Mutations in a minibinder against a Pseudomonadota SRCR domain-containing protein

The target was an SRCR domain-containing protein from Pseudomonadota, possibly a single domain of it.

Target sequence: MPGALMHLGAAVTCAHGGPATPTSPYSRVTLSGRAVVTVAGSYTVAYCNLPSAAAALRCVAGQWLSGTTRVFAGGRALALDTSLSLCVPNGAPLVVLDCQTRVSAV

Starting minibinder sequence: GFTIRLKKKKDGYIFSIIGKDFTLTLDIEPGDYFSLQGFKLTKKEAEELYDKLKKKFPNIDMRIEYNDKDDSANLFIDITVESFKNQ

All structures and binding changes described here were predicted by computation, and none was observed experimentally.

1. Phe22→Leu with Gly38→His was predicted to be beneficial relative to the starting design. In a binder loop, Phe22 had rested against target Arg102, whereas Leu22 also reached target Leu31 and Val103. His38, on binder strand 4, only grazed the target, and binder Gln37 lost one hydrogen bond to target Ser104. Broader nonpolar contact may have helped, but the two mutations were not separated. This variant became the working design.

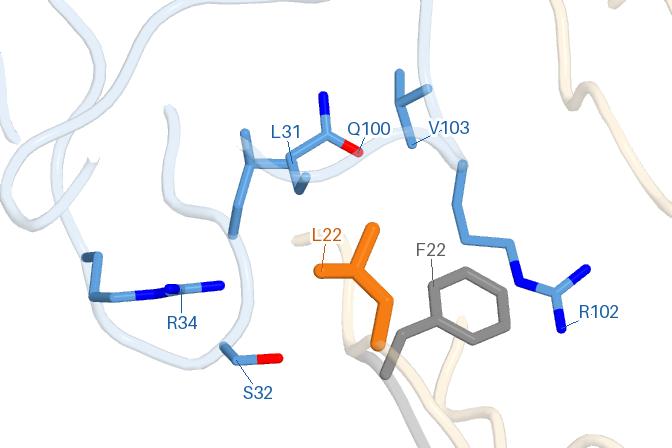
Phe22→Leu near target Leu31, Arg102 and Val103, with the old side chain in gray, the new one in orange and target residues in blue. Each close-up shows one of several predicted models, with close polar atoms joined by dashes; a bond that most other predictions lack is treated as absent in the text.

2. Asp32→Arg ranked far worse than the working design. Asp32, in a binder loop, had formed a salt bridge with target Arg28, lain against Ala73 and hydrogen-bonded to the Gly74 backbone. The variant could not be placed reliably on the target. Reversing the charge plausibly removed these interactions and set two arginines against each other.

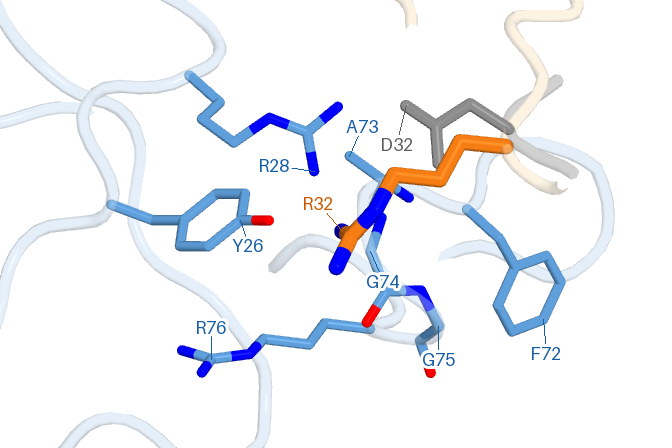
Asp32→Arg overlaid on the earlier design's pose, near target Arg28, Ala73 and Gly74.

3. Phe34→Ser with His38→Arg was expected to reduce affinity sharply. On binder strand 4, Phe34 had covered a nonpolar patch formed by target Val29, Val71 and Ala73, while His38 lay at the fringe of target Arg102 and Val103. No dependable complex was obtained. Serine was probably too small and polar for the patch, although a new positive charge near Arg102 could also have contributed.

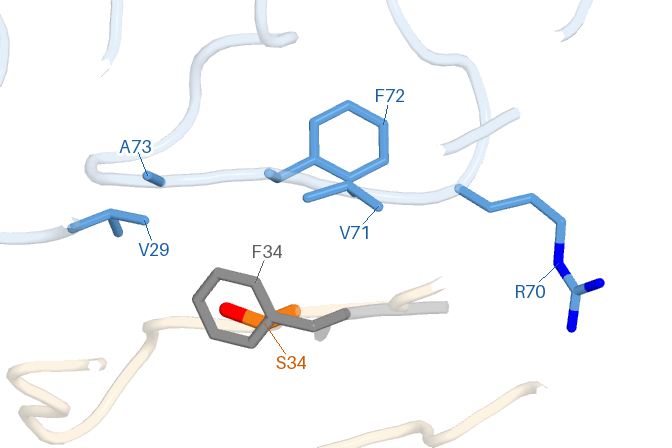
Phe34→Ser beside target Val29, Val71 and Ala73.

4. Asp32→Ser with Gln37→Phe scored far below the working design. Binder Ser32 merely brushed target Gly74, giving up the aspartate's salt bridge, packing and hydrogen bond. On binder strand 4, Phe37 met target Val106 but lacked the backbone pairing that Gln37 had made with target Ser104, and binder Phe39 lost its pairing with target Arg102. New salt bridges from binder Asp27 and Glu45 to target Arg28 and Arg102, respectively, apparently did not compensate.

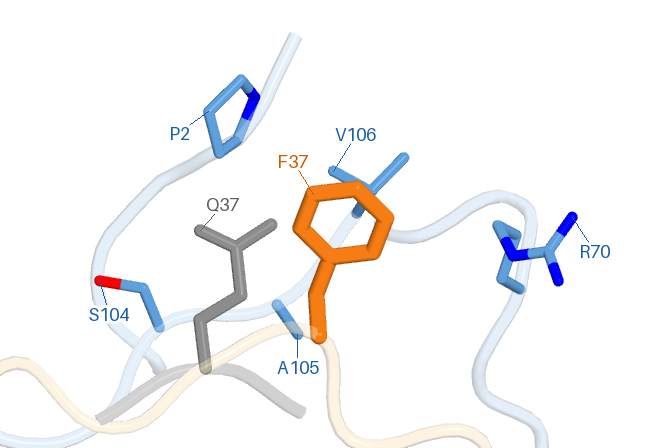
Gln37→Phe beside target Ser104, Ala105 and Val106.

5. Phe34→Trp was predicted to be strongly deleterious. The larger ring retained contact with target Val29, Val71 and Ala73 and extended to Leu78. However, binder Asp32 lost its contacts with target Ala73 and Gly74, and binder Lys40 lost a backbone hydrogen bond to target Arg102. The bulky indole may have displaced other parts of the interface, at a cost exceeding the value of its extra packing.

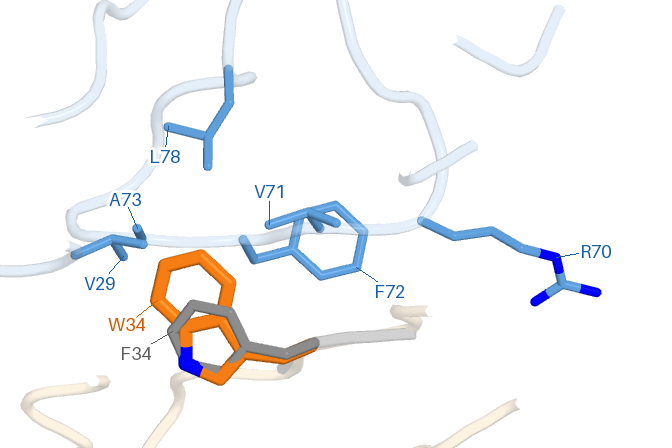
Phe34→Trp among target Val29, Val71, Ala73 and Leu78.

6. Thr23→Asp with Tyr33→Glu gave a much poorer predicted binder. On binder strand 3, Asp23 preserved the backbone hydrogen bonds to target Ser32. In the binder loop before strand 4, Glu33 kept the backbone pairing with target Phe72 but lost the tyrosine's packing against target Arg70. An aromatic ring can lie along an arginine side chain, and an opposite charge may have been no substitute, though neither mutation was tested alone.

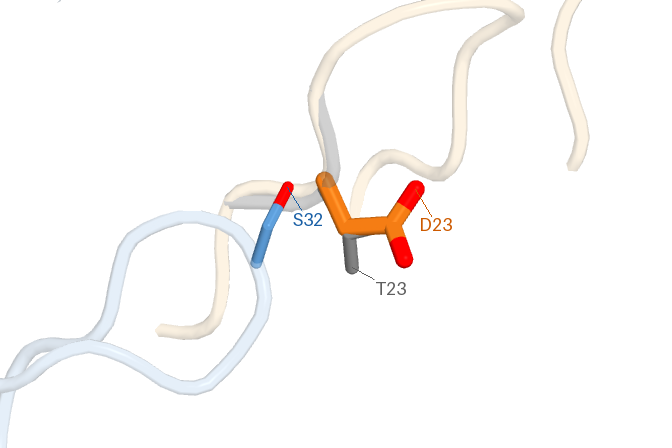
Thr23→Asp beside target Ser32.

7. Thr23→Asn was expected to enhance affinity. Binder Asn23 made the same backbone hydrogen bonds to target Ser32 as threonine had, so the local contacts did not explain the gain. Farther along strand 3, binder Asp27 acquired a salt bridge with target Arg28. That bridge had also appeared in variants 4 and 5, so it was no guarantee of improvement. Asn23 joined Leu22 and His38 in the working design.

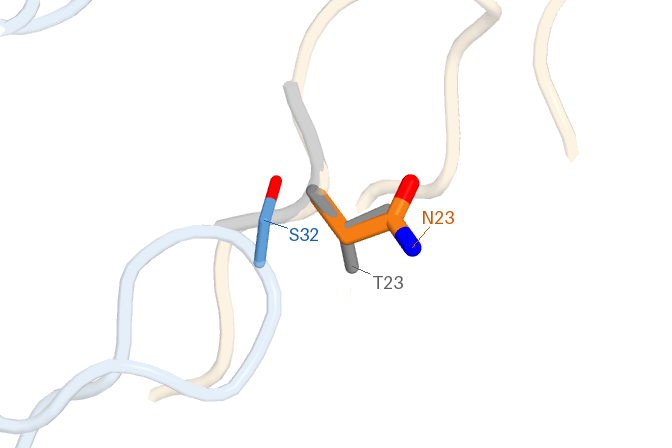
Thr23→Asn beside target Ser32.

8. Leu22→Phe with Leu41→Thr ranked far worse than the new working design. Binder Phe22 still lay against target Arg102 and Val103 but no longer reached Leu31. Binder loop position 41 had only marginal contact with target Arg102 before and after, while binder His38 gained a hydrogen bond to that arginine. These modest shifts did not reveal which mutation was responsible.

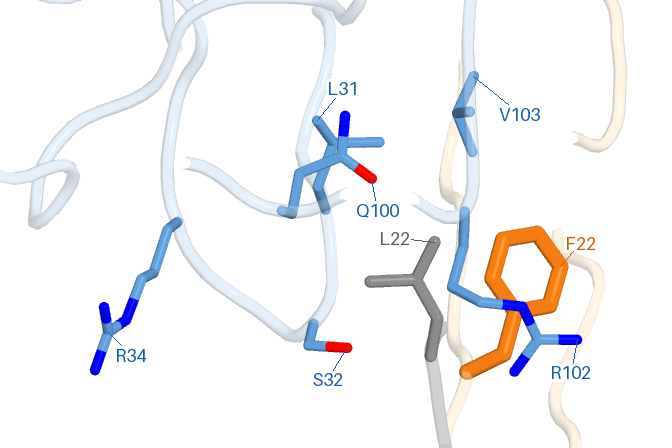
Leu22→Phe near target Leu31, Arg102 and Val103.

9. Asp21→Glu, Leu26→Phe and Asp32→Ser together were predicted to be highly deleterious. Binder Asp21 had formed a salt bridge from its loop to target Arg102, Leu26 on strand 3 had contacted target Val29, and Asp32 had engaged target Arg28, Ala73 and Gly74. The variant's binding position was uncertain. A longer acid, a bulkier strand residue or the missing carboxylate at position 32 could each have been harmful.

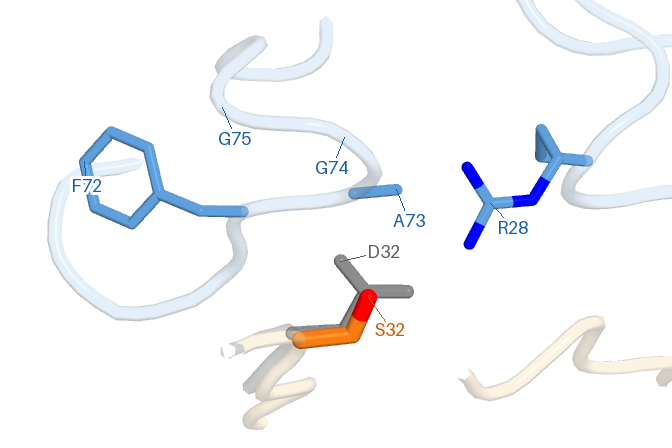
Asp32→Ser overlaid on the earlier design's pose, near target Arg28, Ala73 and Gly74.

10. Leu22→Phe alone scored far below the working design. The ring kept the leucine's contacts with target Leu31, Arg102 and Val103 and added Gln100, so lost packing did not explain the result. Elsewhere, binder Lys9 came close to target Arg28, a potentially repulsive pairing. The predictions preferred leucine in this background, even though phenylalanine touched more of the target.

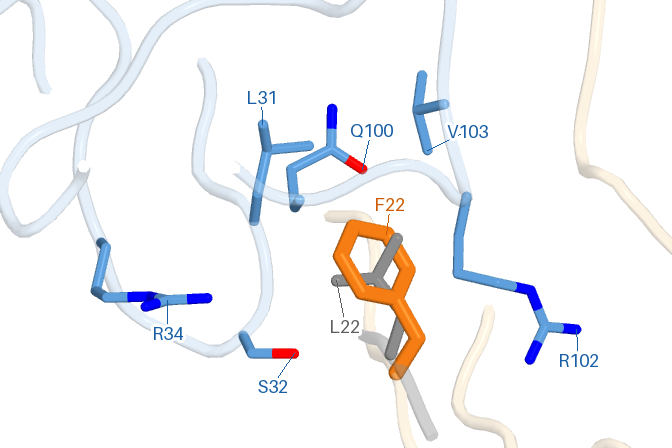
Leu22→Phe near target Leu31, Gln100, Arg102 and Val103.

11. Leu24→Lys, Asp32→Leu and Phe39→Asn were together expected to reduce affinity greatly. On binder strand 3, Leu24 had only skimmed target Val29, Thr30 and Leu31. Binder loop residue Phe39 had paired with the backbone of target Arg102 and rested against Ser104. No trustworthy arrangement of the complex emerged. The variant made two hydrophobic positions polar and removed the acid that had engaged target Arg28 and Gly74, any of which might have unsettled the interface.

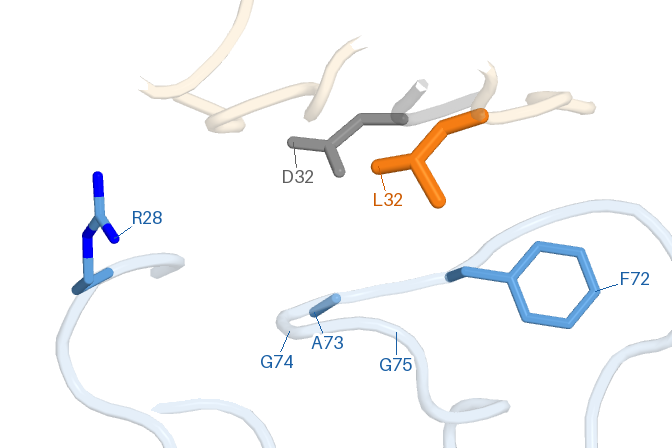
Asp32→Leu near target Arg28, Ala73 and Gly74.

12. Asn23→Ser produced a far poorer predicted binder. The backbone hydrogen bonds to target Ser32 persisted. Binder His38 gained a hydrogen bond to target Ser104, and binder Phe39 shifted its packing from target Ser104 to Val103. These small rearrangements offered no clear explanation for so large a decline.

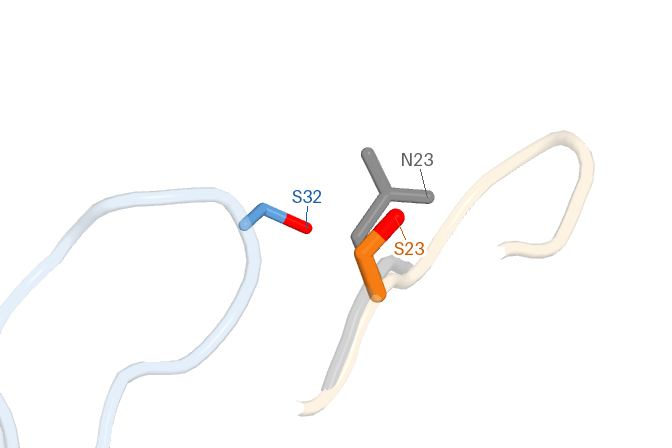
Asn23→Ser beside target Ser32.

13. Leu22→Phe, Asn23→Asp and Phe34→Tyr together scored far above the working design. Binder Phe22 added target Gln100 to the leucine's contacts, Asp23 kept the backbone bonds to target Ser32, and Tyr34 covered target Val29, Val71 and Ala73 as phenylalanine had. Binder Phe39 gained a backbone hydrogen bond to target Arg102, while binder Lys9 again approached target Arg28. Tyrosine adds a hydroxyl without the bulk of tryptophan and may have suited the patch, but it was not tested alone. Since Phe22 had fared badly by itself, and Asp23 alongside Glu33, the gain could be assigned only to the combination. All three mutations entered the working design.

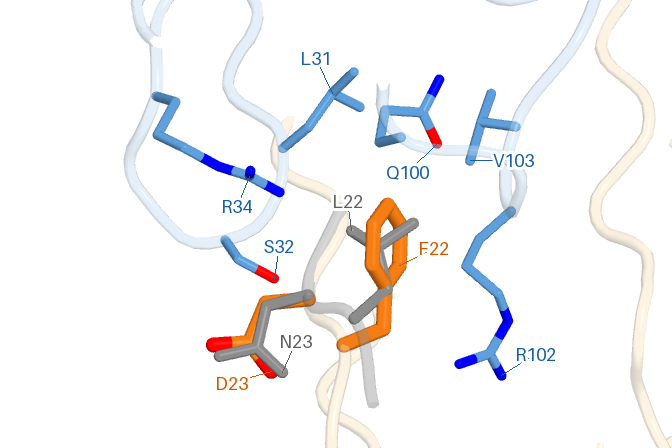
Leu22→Phe and Asn23→Asp near target Leu31, Ser32, Gln100, Arg102 and Val103.

14. Ser35→Tyr with Lys40→Asp was predicted to be roughly neutral. On binder strand 4, Tyr35 retained backbone pairing and packing with target Arg70 but lacked the serine's additional hydrogen bond. Binder Asp78 also lost its salt bridge to that arginine. Binder loop residue 40 moved its contact from target Thr101 to Arg102. The changes may have been minor or may have offset each other, and neither mutation was carried forward.

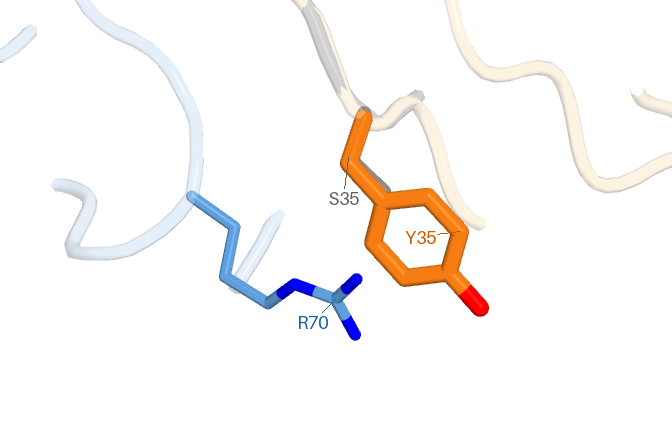
Ser35→Tyr beside target Arg70.

15. Glu29→Gln, Tyr33→Leu and Ser35→Lys in combination ranked far worse than the working design. Binder loop residue Glu29 had formed a salt bridge with target Arg28, while Tyr33 and Ser35 had both packed against and hydrogen-bonded to target Arg70. The variant had no well-defined placement. Removing an acid beside one arginine and placing lysine beside another probably worsened the charge match, and losing the tyrosine may have added to the cost.

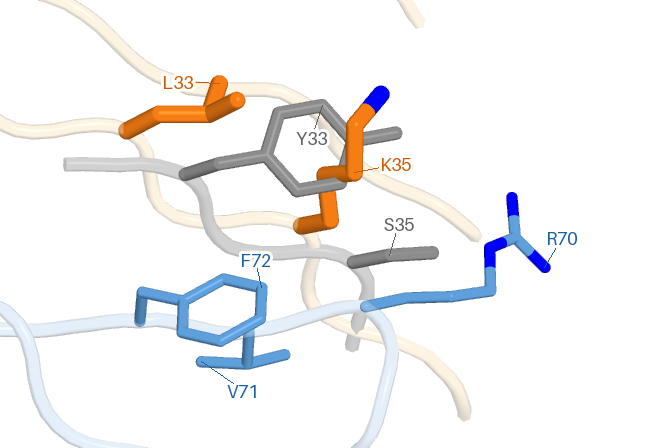
Ser35→Lys and Tyr33→Leu beside target Arg70, Val71 and Phe72.

16. Asp27→Gln was expected to reduce affinity substantially. On binder strand 3, Asp27 had held target Arg28 through backbone pairing, packing and a salt bridge. The variant's complex was too uncertain for new contacts to be assigned. Glutamine can make the same backbone bonds but is longer and uncharged, which suggested that the short acidic side chain mattered here.

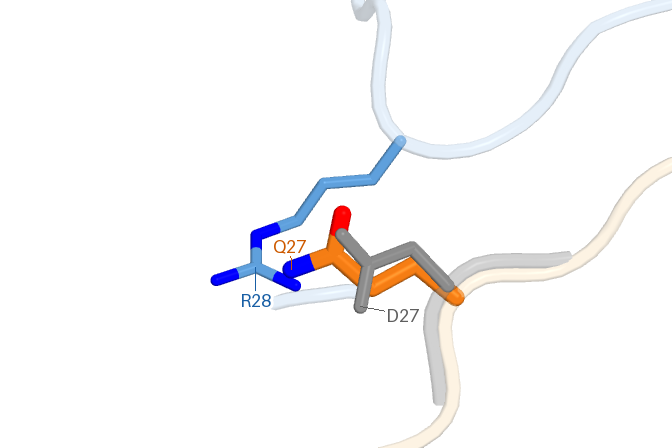
Asp27→Gln overlaid on the earlier design's pose, beside target Arg28.

17. Ser35→Phe scored about level with the working design. Like tyrosine, binder Phe35 kept backbone pairing and packing with target Arg70 while giving up the side-chain hydrogen bond. Binder Lys40 shifted from target Thr101 to Arg102. The serine hydroxyl therefore seemed dispensable, at least when a ring replaced it. The working design retained Ser35.

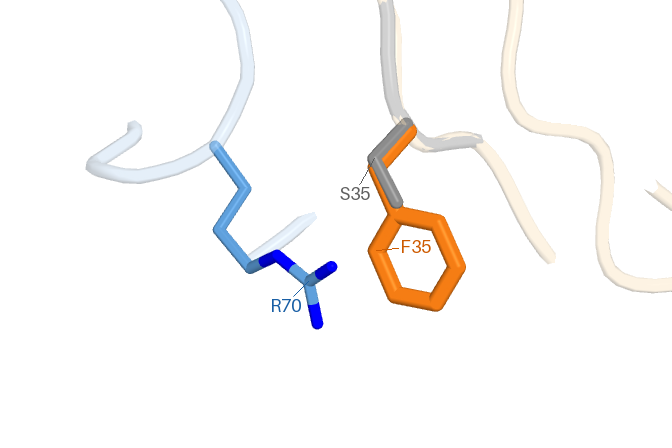
Ser35→Phe beside target Arg70.

Variant 13 was the best design overall, ranking far better than the start with a confidently predicted interface. Its net mutations were Thr23→Asp, Phe34→Tyr and Gly38→His, as position 22 had returned to phenylalanine.

Final minibinder sequence: GFTIRLKKKKDGYIFSIIGKDFDLTLDIEPGDYYSLQHFKLTKKEAEELYDKLKKKFPNIDMRIEYNDKDDSANLFIDITVESFKNQ

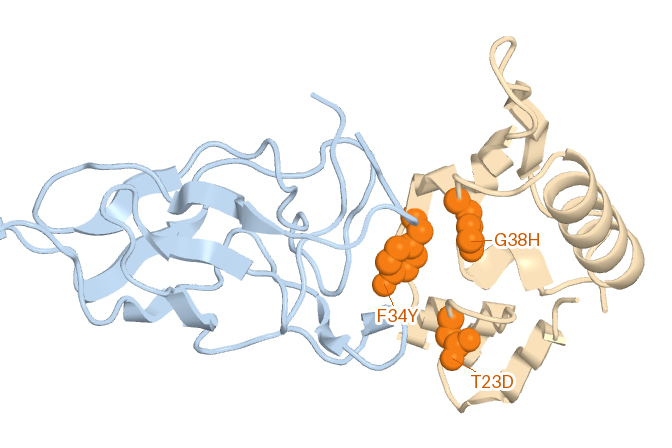
The whole final complex, with the target in pale blue, the binder in pale orange and side chains that differ from the start as orange spheres.

Overall, the predictions favored a binder that paired its backbone with the target along two segments. Binder residues 23, 25 and 27 met target Ser32, Thr30 and Arg28, while binder residues 33, 35, 37 and 39 met target Phe72, Arg70, Ser104 and Arg102. Nonpolar contacts accompanied this pairing, with binder Leu26 on target Val29, binder Leu36 on target Val103 and a single aromatic ring at binder position 34 over target Val29, Val71 and Ala73. Tryptophan at that position was strongly disfavored, as was the variant containing serine.

The predictions also favored acids facing the target's arginines: binder Asp27 and Glu29 at Arg28, Asp21 at Arg102 and Asp78 at Arg70, where binder Tyr33 supplied a ring and a hydrogen bond. Every variant that replaced binder Asp32 ranked far worse, although in the final complex it engaged target Ala73 and Gly74 without its earlier salt bridge. Removing acids near target Arg28 or reversing their charge thus appeared best avoided. Binder position 35 tolerated serine or an aromatic ring. Preferences at binder positions 22 and 23 depended on context, with leucine and asparagine favored alongside Phe34, but phenylalanine and aspartate present alongside Tyr34 in the best predicted binder.